# Side-chain edits in a minibinder against ribitol-5-phosphate cytidylyltransferase

The binder covered a largely nonpolar helix near the C-terminus of bacterial ribitol-5-phosphate cytidylyltransferase, together with the preceding loop and a nearby lysine. All structures and outcomes described here were computed, and none was tested experimentally.

Target sequence: MTVSALIFAGGTGKRMNTKTLPKQFLELHGKPIIIHTIEHFEAHSEIKDIVVVCVDDWLDYCKDLLAKFNIKKVSQVVPGGETGQMSIFNGLETLREKYQGNDDYVLIHDGVRPLIDEEIISKNIESVKKYGTAITVKPVIETVVQVDEEDIINNVIERSTCQTAVAPQSFVLSEIYSLHMRAQAEKLFDMTDSATLARYYGLSLHTVMGGSENIKITTPSDFYIFRAIYEARENAQIFG

Starting binder sequence: SLYVIAKVFDFGDYYLIVVIVLRRKNGDDEDDQELKSEEIVFVPKADVKDEEEVIKIAQALALEFLKKN

The predicted pose of the binder on its target:
């Protein structure tokens, strides 16, 4: 029984054919965002293996960063696919070639979500071992509305019954791998996330409540928010 | 032009409010933004009734900091 992490960086499958540094490599205090993210899994005692999926043009750069920051548990850095779903599949295939049993687990996580902690990783592992799935969620804080094709609000959804699916998203490795294979055979290549793919095929998805700070960093304002929260956490550790 | 983002986060015994004032320099490209200020405000959960009250505090702070820039 092995618990692995799959850390993927790359958005909607569109590749930037430039030398512009991808956002996952932007630095806070001299450390790239993706390294901030990976270190949570590196430090967790139950995570035995990490596979990183990275934009093809930046594989060697990513490997150099892993060496620079003394990351030991990343066994492979593999290229992404044309979509987020296919990028995740490339990581799952790498793990499945190595772990061929039916009782291995994988935590699938965005490389640009650095504001997780040991507790949420532990809760994911506990839930996936118990229920076969774990989907990290956070509360919906704002009003959620449904609109029609004329941009008229025709429903206000009761937000107390809604949660935002974020990451990590955790599964039995053999099961999520098989669902990816099935999706590809049915020519479905661009599912929104792993929870969507799994639910499409009828898996019962169990939630793990996370914090509102578990943001995905995609814009400059996200980075400023990340910095603010990161520094608040550091100050709380020092002073109390 | 200036605009403001205010976000409220659960931070233990406090709500954490992050207020960011930005200037859009060249057109509407969100990647072409200049940070004018970033403020962090802690509101003890004991000082407010609920999250709706904290959101009102965050909105008032956003207007205040926008005026200062």
């Amino acid at each position: 029984m092995t618990v692995s992490a799959l850390i993927f960086a790359g958005g909607t499958g569109k590749r930037m054919n430039t030398k512009t540094l991808p956002k996952q490599f932007l630095e806070l205090h001299g450390k790239p965002i993706i390294i901030h993210t990976i270190e949570h899994f590196e430090a967790h005692s139950e995570i035995k293996d990490i596979v990183v999926v990275c934009v093809d043009d930046w594989l060697d750069y990513c490997k150099d960063l892993l060496a620079k920051f003394n990351i030991k548990k990343v066994s492979q850095v593999v290229p992404g696919g044309e979509t987020g779903q296919m990028s995740i599949f490339n990581g799952l295939e790498t793990l499945r070639e190595k772990y061929q049993g039916n009782d291995d687990y994988v935590l699938i996580h965005d490389g640009v979500r650095p504001l997780i902690d040991e507790e949420i990783i532990s809760k994911n592992i506990e839930s996936v071992k118990k229920y076969g799935t774990a989907i990290t969620v956070k509360p919906v804080i704002e009003t959620v509305v449904q609109v029609d094709e004329e941009d008229i609000i025709n429903n206000v959804i009761e937000r107390s019954t809604c949660q935002t699916a974020v990451a990590p998203q955790s599964f039995v490795l053999s099961e999520i791998y098989s669902l990816h294979m099935r999706a590809q055979a049915e020519k479905l290549f661009d599912m929104t996330d792993s929870a969507t793919l799994a639910r499409y095929y009828g898996l019962s998805l169990h939630t793990v409540m996370g914090g509102s700070e578990n943001i995905k960093i995609t814009t400059p304002s996200d980075f400023y928010i990340f910095r603010a929260i990161y520094e608040a956490r550091e100050n709380a550790q020092i002073f109390g | 032009s200036l605009y403001v983002i205010a976000k409220v986060f659960d931070f233990g015994d406090y709500y954490l409010i992050v207020v960011i004032v930005l200037r859009r320099k060249n057109g509407d490209d969100e990647d072409d933004q200049e940070l004018k200020s970033e403020e962090i405000v802690f509101v003890p959960k004991a000082d407010v009734k609920d999250e709706e009250e904290v959101i009102k505090i965050a909105q008032a702070l956003a207007l205040e900091f926008l005026k200062k820039n």

The 69-residue binder laid three strands across target Y224, I225, A228, I229 and A232, while binder D31 and E38 formed salt bridges with target K23 and R227, respectively. A script chose the edits and applied each set to the incumbent, the best design up to that point.

## F11M+F65L

Predicted binding by the F11M+F65L variant surpassed that of the starting design. Binder loop residue F11 had rested against target A232, R233 and A236, whereas methionine only grazed I229 and R233. Binder F42 gained contact with target A232, and binder I20 traded target I225 for S221. Position 65, in the binder's helix, had no lasting target contact in either form. The flexible methionine may have let the sheet settle differently, but neither edit was tested alone. Both were carried forward.

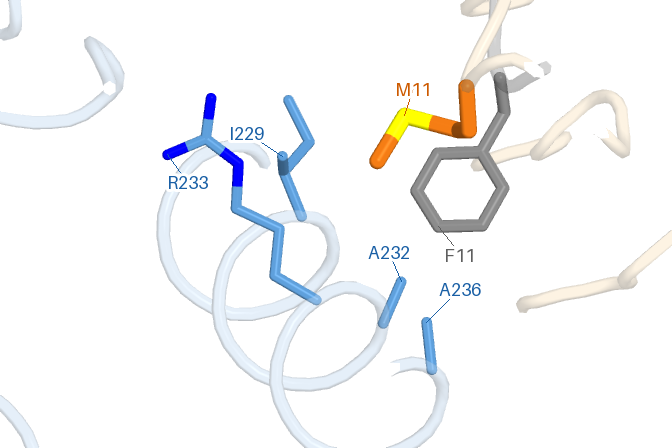
F11M beside target I229, A232, R233 and A236, with the old side chain in gray, the new one in orange and target residues in blue. Only one of the repeated predictions is pictured each time, with dashes for its possible hydrogen bonds; only those that persist from model to model count as bonds in the text.

## I20L+I40V

With I20L+I40V, the binder likely ranked above the incumbent in affinity. On the second strand, L20 kept isoleucine's contacts with target S221 and Y224. On the third, the shorter V40 only brushed target A228. Binder Q33 newly met target P220 and hydrogen-bonded to the S221 backbone, suggesting that the reshaped nonpolar face brought its loop closer. Both edits were retained.

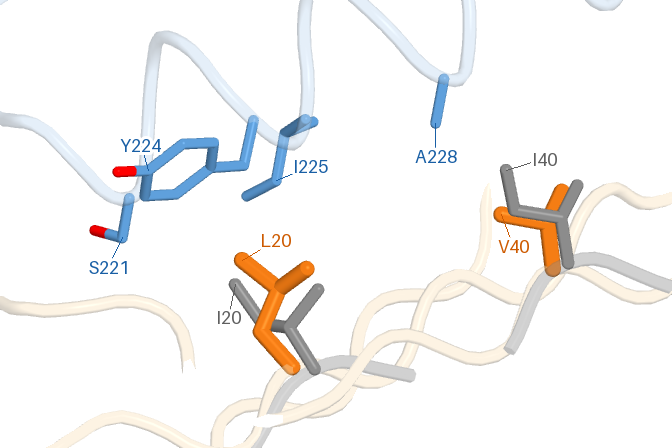
I20L+I40V with target S221, Y224, I225 and A228.

## F42P+I55Q

F42P+I55Q tightened the binder's predicted hold on the target. Proline gave up the contact between third-strand F42 and target A232, while binder V40 settled against target A228. Helix position 55 stayed clear of the target. Removing the ring may have allowed a closer approach, although I55Q could also have contributed. This variant became the incumbent.

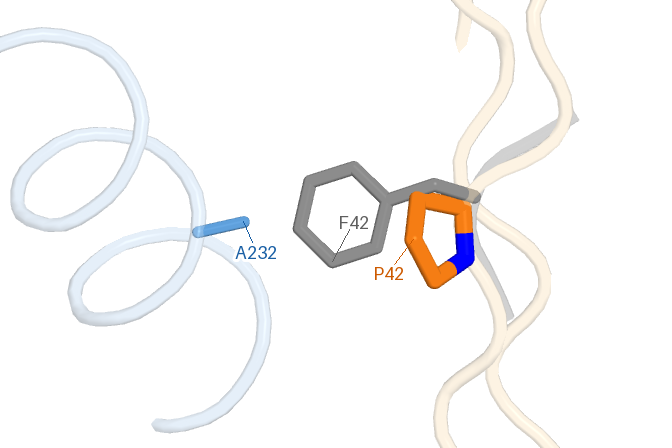
F42P near target A232.

## F9V+L35Q

F9V+L35Q was a probable impairment to binding, and a large one. First-strand F9 had spanned target S212, E213, I225 and I229; valine reached only E213 and I229. Third-strand Q35 preserved leucine's contact with target Y224 and hydrogen-bonded to R227. Binder K7 gained target I225, but binder V40 lost A228. The new contacts apparently could not offset reduced nonpolar packing, and the edits were discarded.

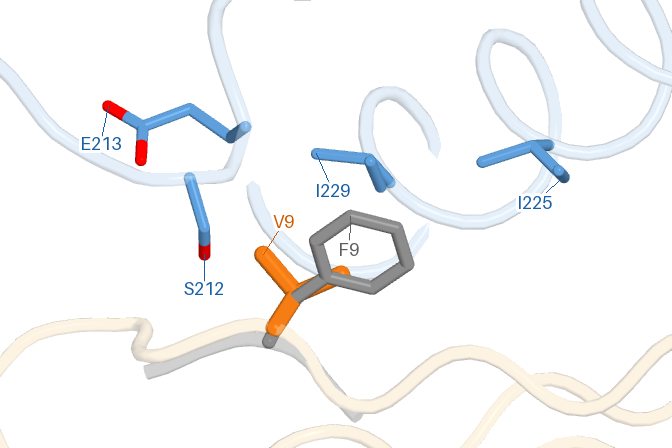
F9V with target S212, E213, I225 and I229.

## F9L+D31M

Computed binding by the F9L+D31M variant trailed that of the incumbent. L9 retained only target I229, with binder K7 again meeting I225. In the binder's loop, M31 exchanged aspartate's salt bridge to target K23 for contacts with T219 and P220. Either the missing ring or the missing charge could have been responsible. Neither edit was kept.

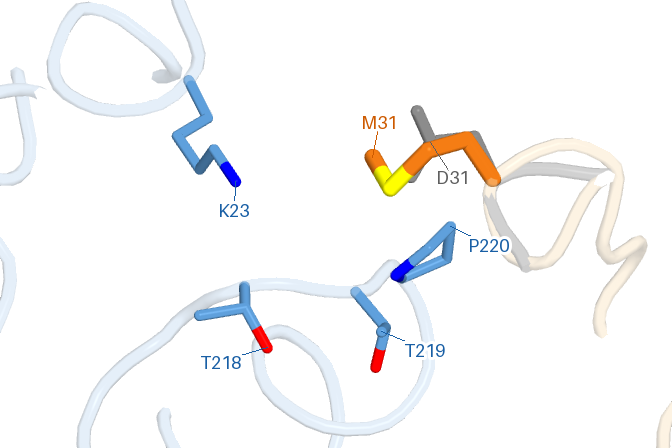
D31M with target K23, T218, T219 and P220.

## V8I+F9K

With V8I+F9K, the binder likely fell far below the incumbent in affinity. I8 lost valine's marginal contact with target S212. K9 hydrogen-bonded to the S212 backbone and still touched I229, but left I225 to binder K7. Binder Y14 also lost its hydrogen bond to the target A232 backbone. A slender, charged side chain was plausibly a poor substitute for a broad ring, and the incumbent stood.

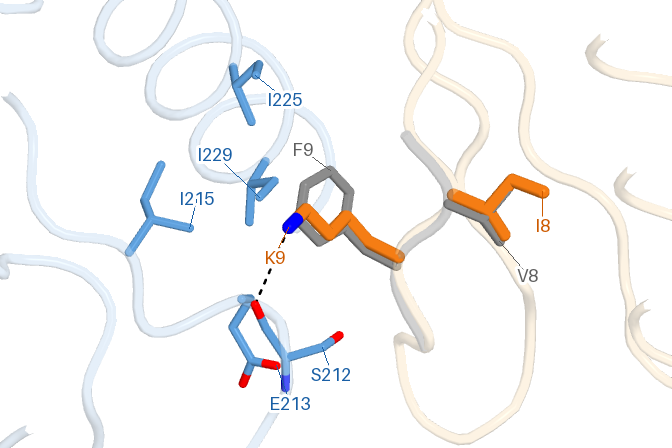
V8I+F9K with target S212, E213, I215, I225 and I229.

## E30P+E38D

E30P+E38D left the predicted hold neither tighter nor looser. Loop position 30 skimmed target T219 and P220 before and after. On the third strand, the shorter D38 lost the salt bridge and scarcely reached target R227, although it remained negative. That bridge therefore seemed dispensable here. The edits were not adopted.

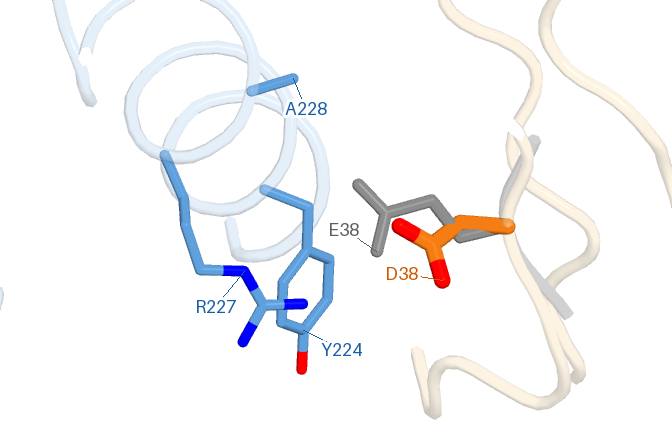
E38D with target Y224, R227 and A228.

## V18E+L20F

V18E+L20F probably impaired binding severely. Second-strand V18 had lain against target A228, and L20 against S221 and Y224. The variant could not be placed reliably on the target, so its contacts were unknown. Burying a carboxylate against alanine would be costly, and phenylalanine may have crowded the tyrosine. Both edits were dropped.

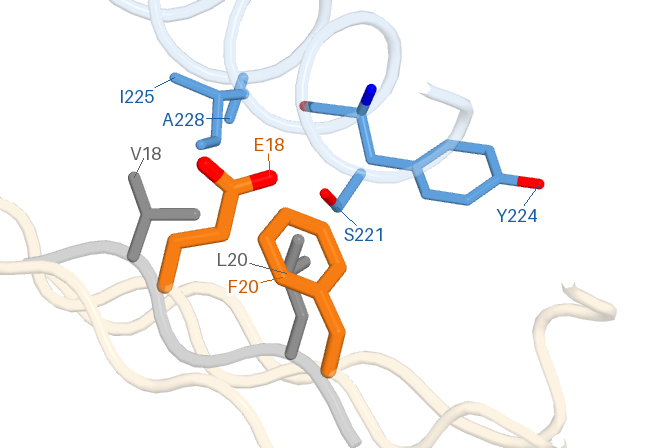
V18E+L20F with target S221, Y224, I225 and A228.

## F9T+Y14I

The F9T+Y14I variant was predicted to bind less well than the incumbent. T9 touched only target E213 and I229, while second-strand I14, lacking a hydroxyl, lost the hydrogen bond to the target A232 backbone. Binder K7 gained I225 and a hydrogen bond to the S212 backbone, and binder M11 reached A232. These gains apparently fell short of replacing the aromatic residues, which were retained.

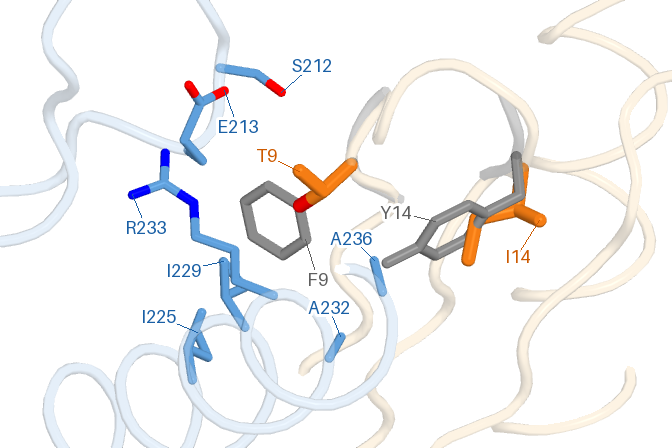
F9T+Y14I with target S212, E213, I225, I229, A232, R233 and A236.

## L16Y+L20K+E30L

With L16Y+L20K+E30L, expected affinity ranked far below the incumbent's. No dependable binding arrangement emerged. Second-strand L16 had fitted against target I229 and A232, where tyrosine may have been too bulky. Lysine introduced charge where L20 had met target S221 and Y224, while E30 had been peripheral. The effects could not be separated, and all were discarded.

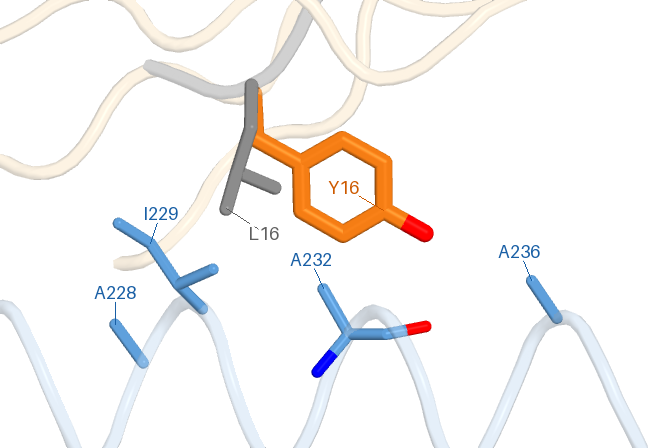
L16Y with target A228, I229, A232 and A236, shown with the variant superimposed on the earlier design's pose.

## M11Q+L35A+E38R

M11Q+L35A+E38R greatly loosened the modelled hold. Q11 replaced methionine's contact with target I229 by a hydrogen bond to R233. A35 still touched target Y224, with less surface to offer, and binder K7 gained I225. R38 placed a positive charge beside target R227, the former salt-bridge partner. Repulsion and reduced nonpolar contact were both plausible causes. The incumbent was unchanged.

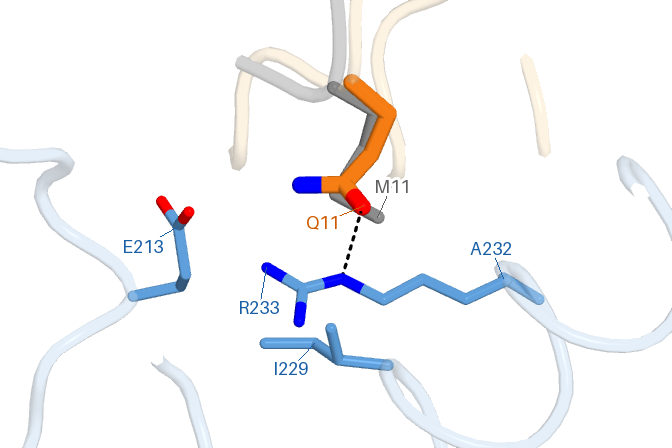
M11Q with target E213, I229, A232 and R233.

## L35M+E38S

L35M+E38S was a probable setback for binding. M35 maintained contact with target Y224, but S38 no longer engaged R227. Since aspartate had been tolerated there, loss of negative charge may have mattered more than loss of the bridge itself, though methionine could also have fitted less well. Neither edit was carried forward.

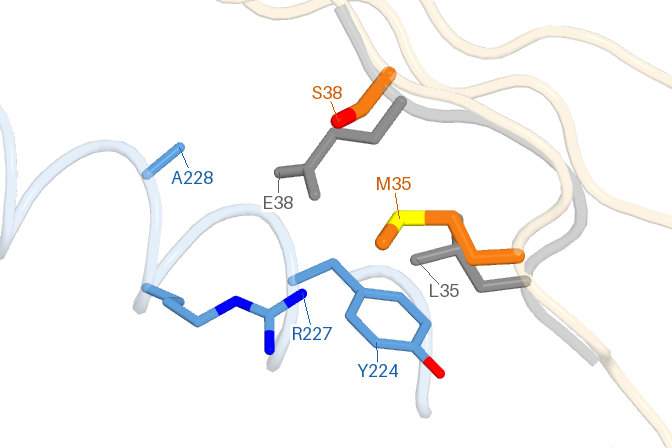
L35M+E38S with target Y224, R227 and A228.

## E30P+Q59A

Predicted binding by the E30P+Q59A variant resembled that of the incumbent. P30 stayed at the fringe of target T219 and P220, and helix position 59 had no persistent target contact. Binder Q33 added a hydrogen bond to target S221 without evident benefit. The incumbent remained.

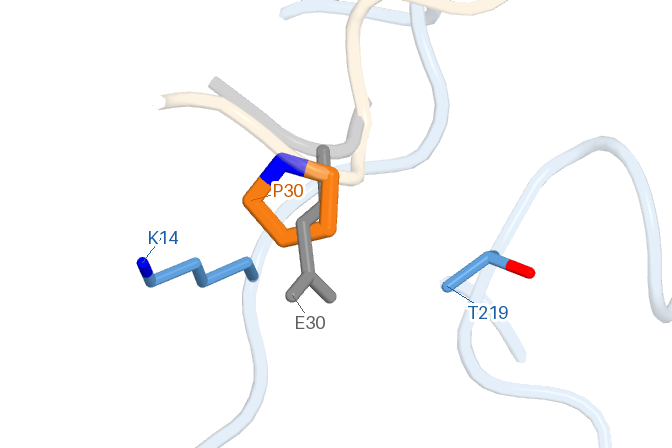
E30P with target K14 and T219.

## L16F+L35M

With L16F+L35M, the binder likely ranked far below the incumbent in binding strength. F16 kept target A232 but lost I229, while M35 still met Y224. Binder Y14 lost its hydrogen bond to the target A232 backbone, and binder V40 lost A228. The ring may have propped the sheet away from the helix, consistent with the L16Y-containing variant, although L35M was not isolated. The edits were discarded.

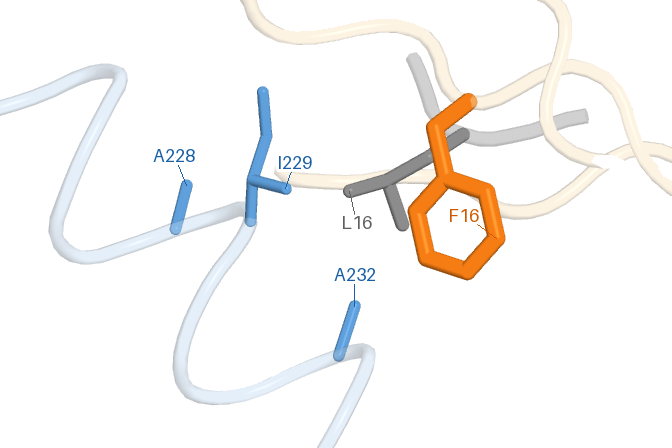
L16F with target A228, I229 and A232.

## K25E+G27E+E30P

K25E+G27E+E30P tightened the predicted hold. Loop positions 25 and 27 formed no stable target contacts, P30 grazed target T219 and P220, and binder Q33 gained the hydrogen bond to S221. Both P30 and that bond had appeared earlier without benefit, so the contacts did not explain the result. A more negative loop might have suited the region around target K23. All three edits were kept.

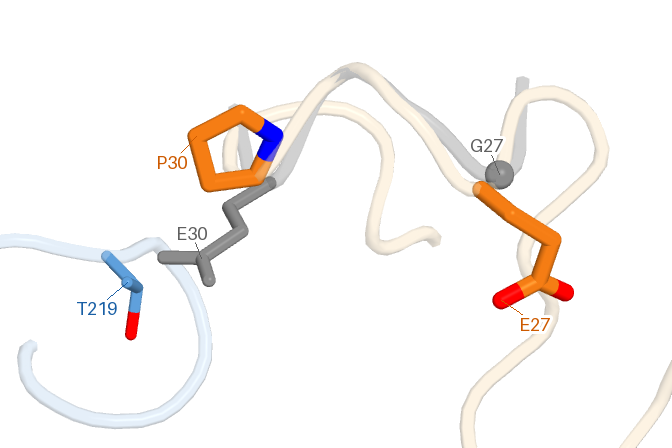
G27E+E30P with target T219.

## The resulting design

The best design combined F11M, I20L, K25E, G27E, E30P, I40V, F42P, I55Q and F65L. It had a confidently modelled interface and was predicted to bind far better than the starting design.

Final binder sequence: SLYVIAKVFDMGDYYLIVVLVLRRENEDDPDDQELKSEEVVPVPKADVKDEEEVQKIAQALALELLKKN

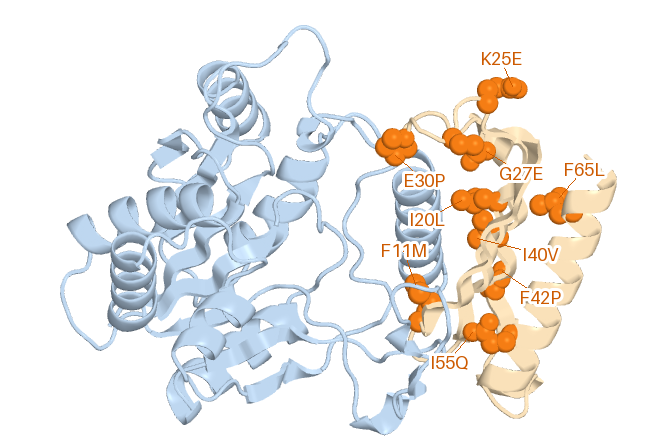
The final complex, with the target in pale blue, the binder in pale orange and side chains that differ from the start as orange spheres.

## What the predictions favored

The predictions favored phenylalanine at binder position 9, bridging the target's S212–E213 loop and I225 and I229. Every variant replacing it fared worse, though each carried another edit. Elsewhere, they favored moderate-sized nonpolar side chains along the target helix: binder M11 at I229, L16 at I229 and A232, V18 and V40 at A228, and L20, L22 and L35 at Y224.

Around this core, the favored design placed binder Y14 at the target A232 backbone, Q33 at S221, D31 at K23, and an acidic residue at position 38 near R227. The predictions disfavored variants with rings at binder positions 16 or 20, charges at 9, 18 or 20, or a positive side chain facing target R227. Added hydrogen bonds did not appear to compensate for lost nonpolar packing.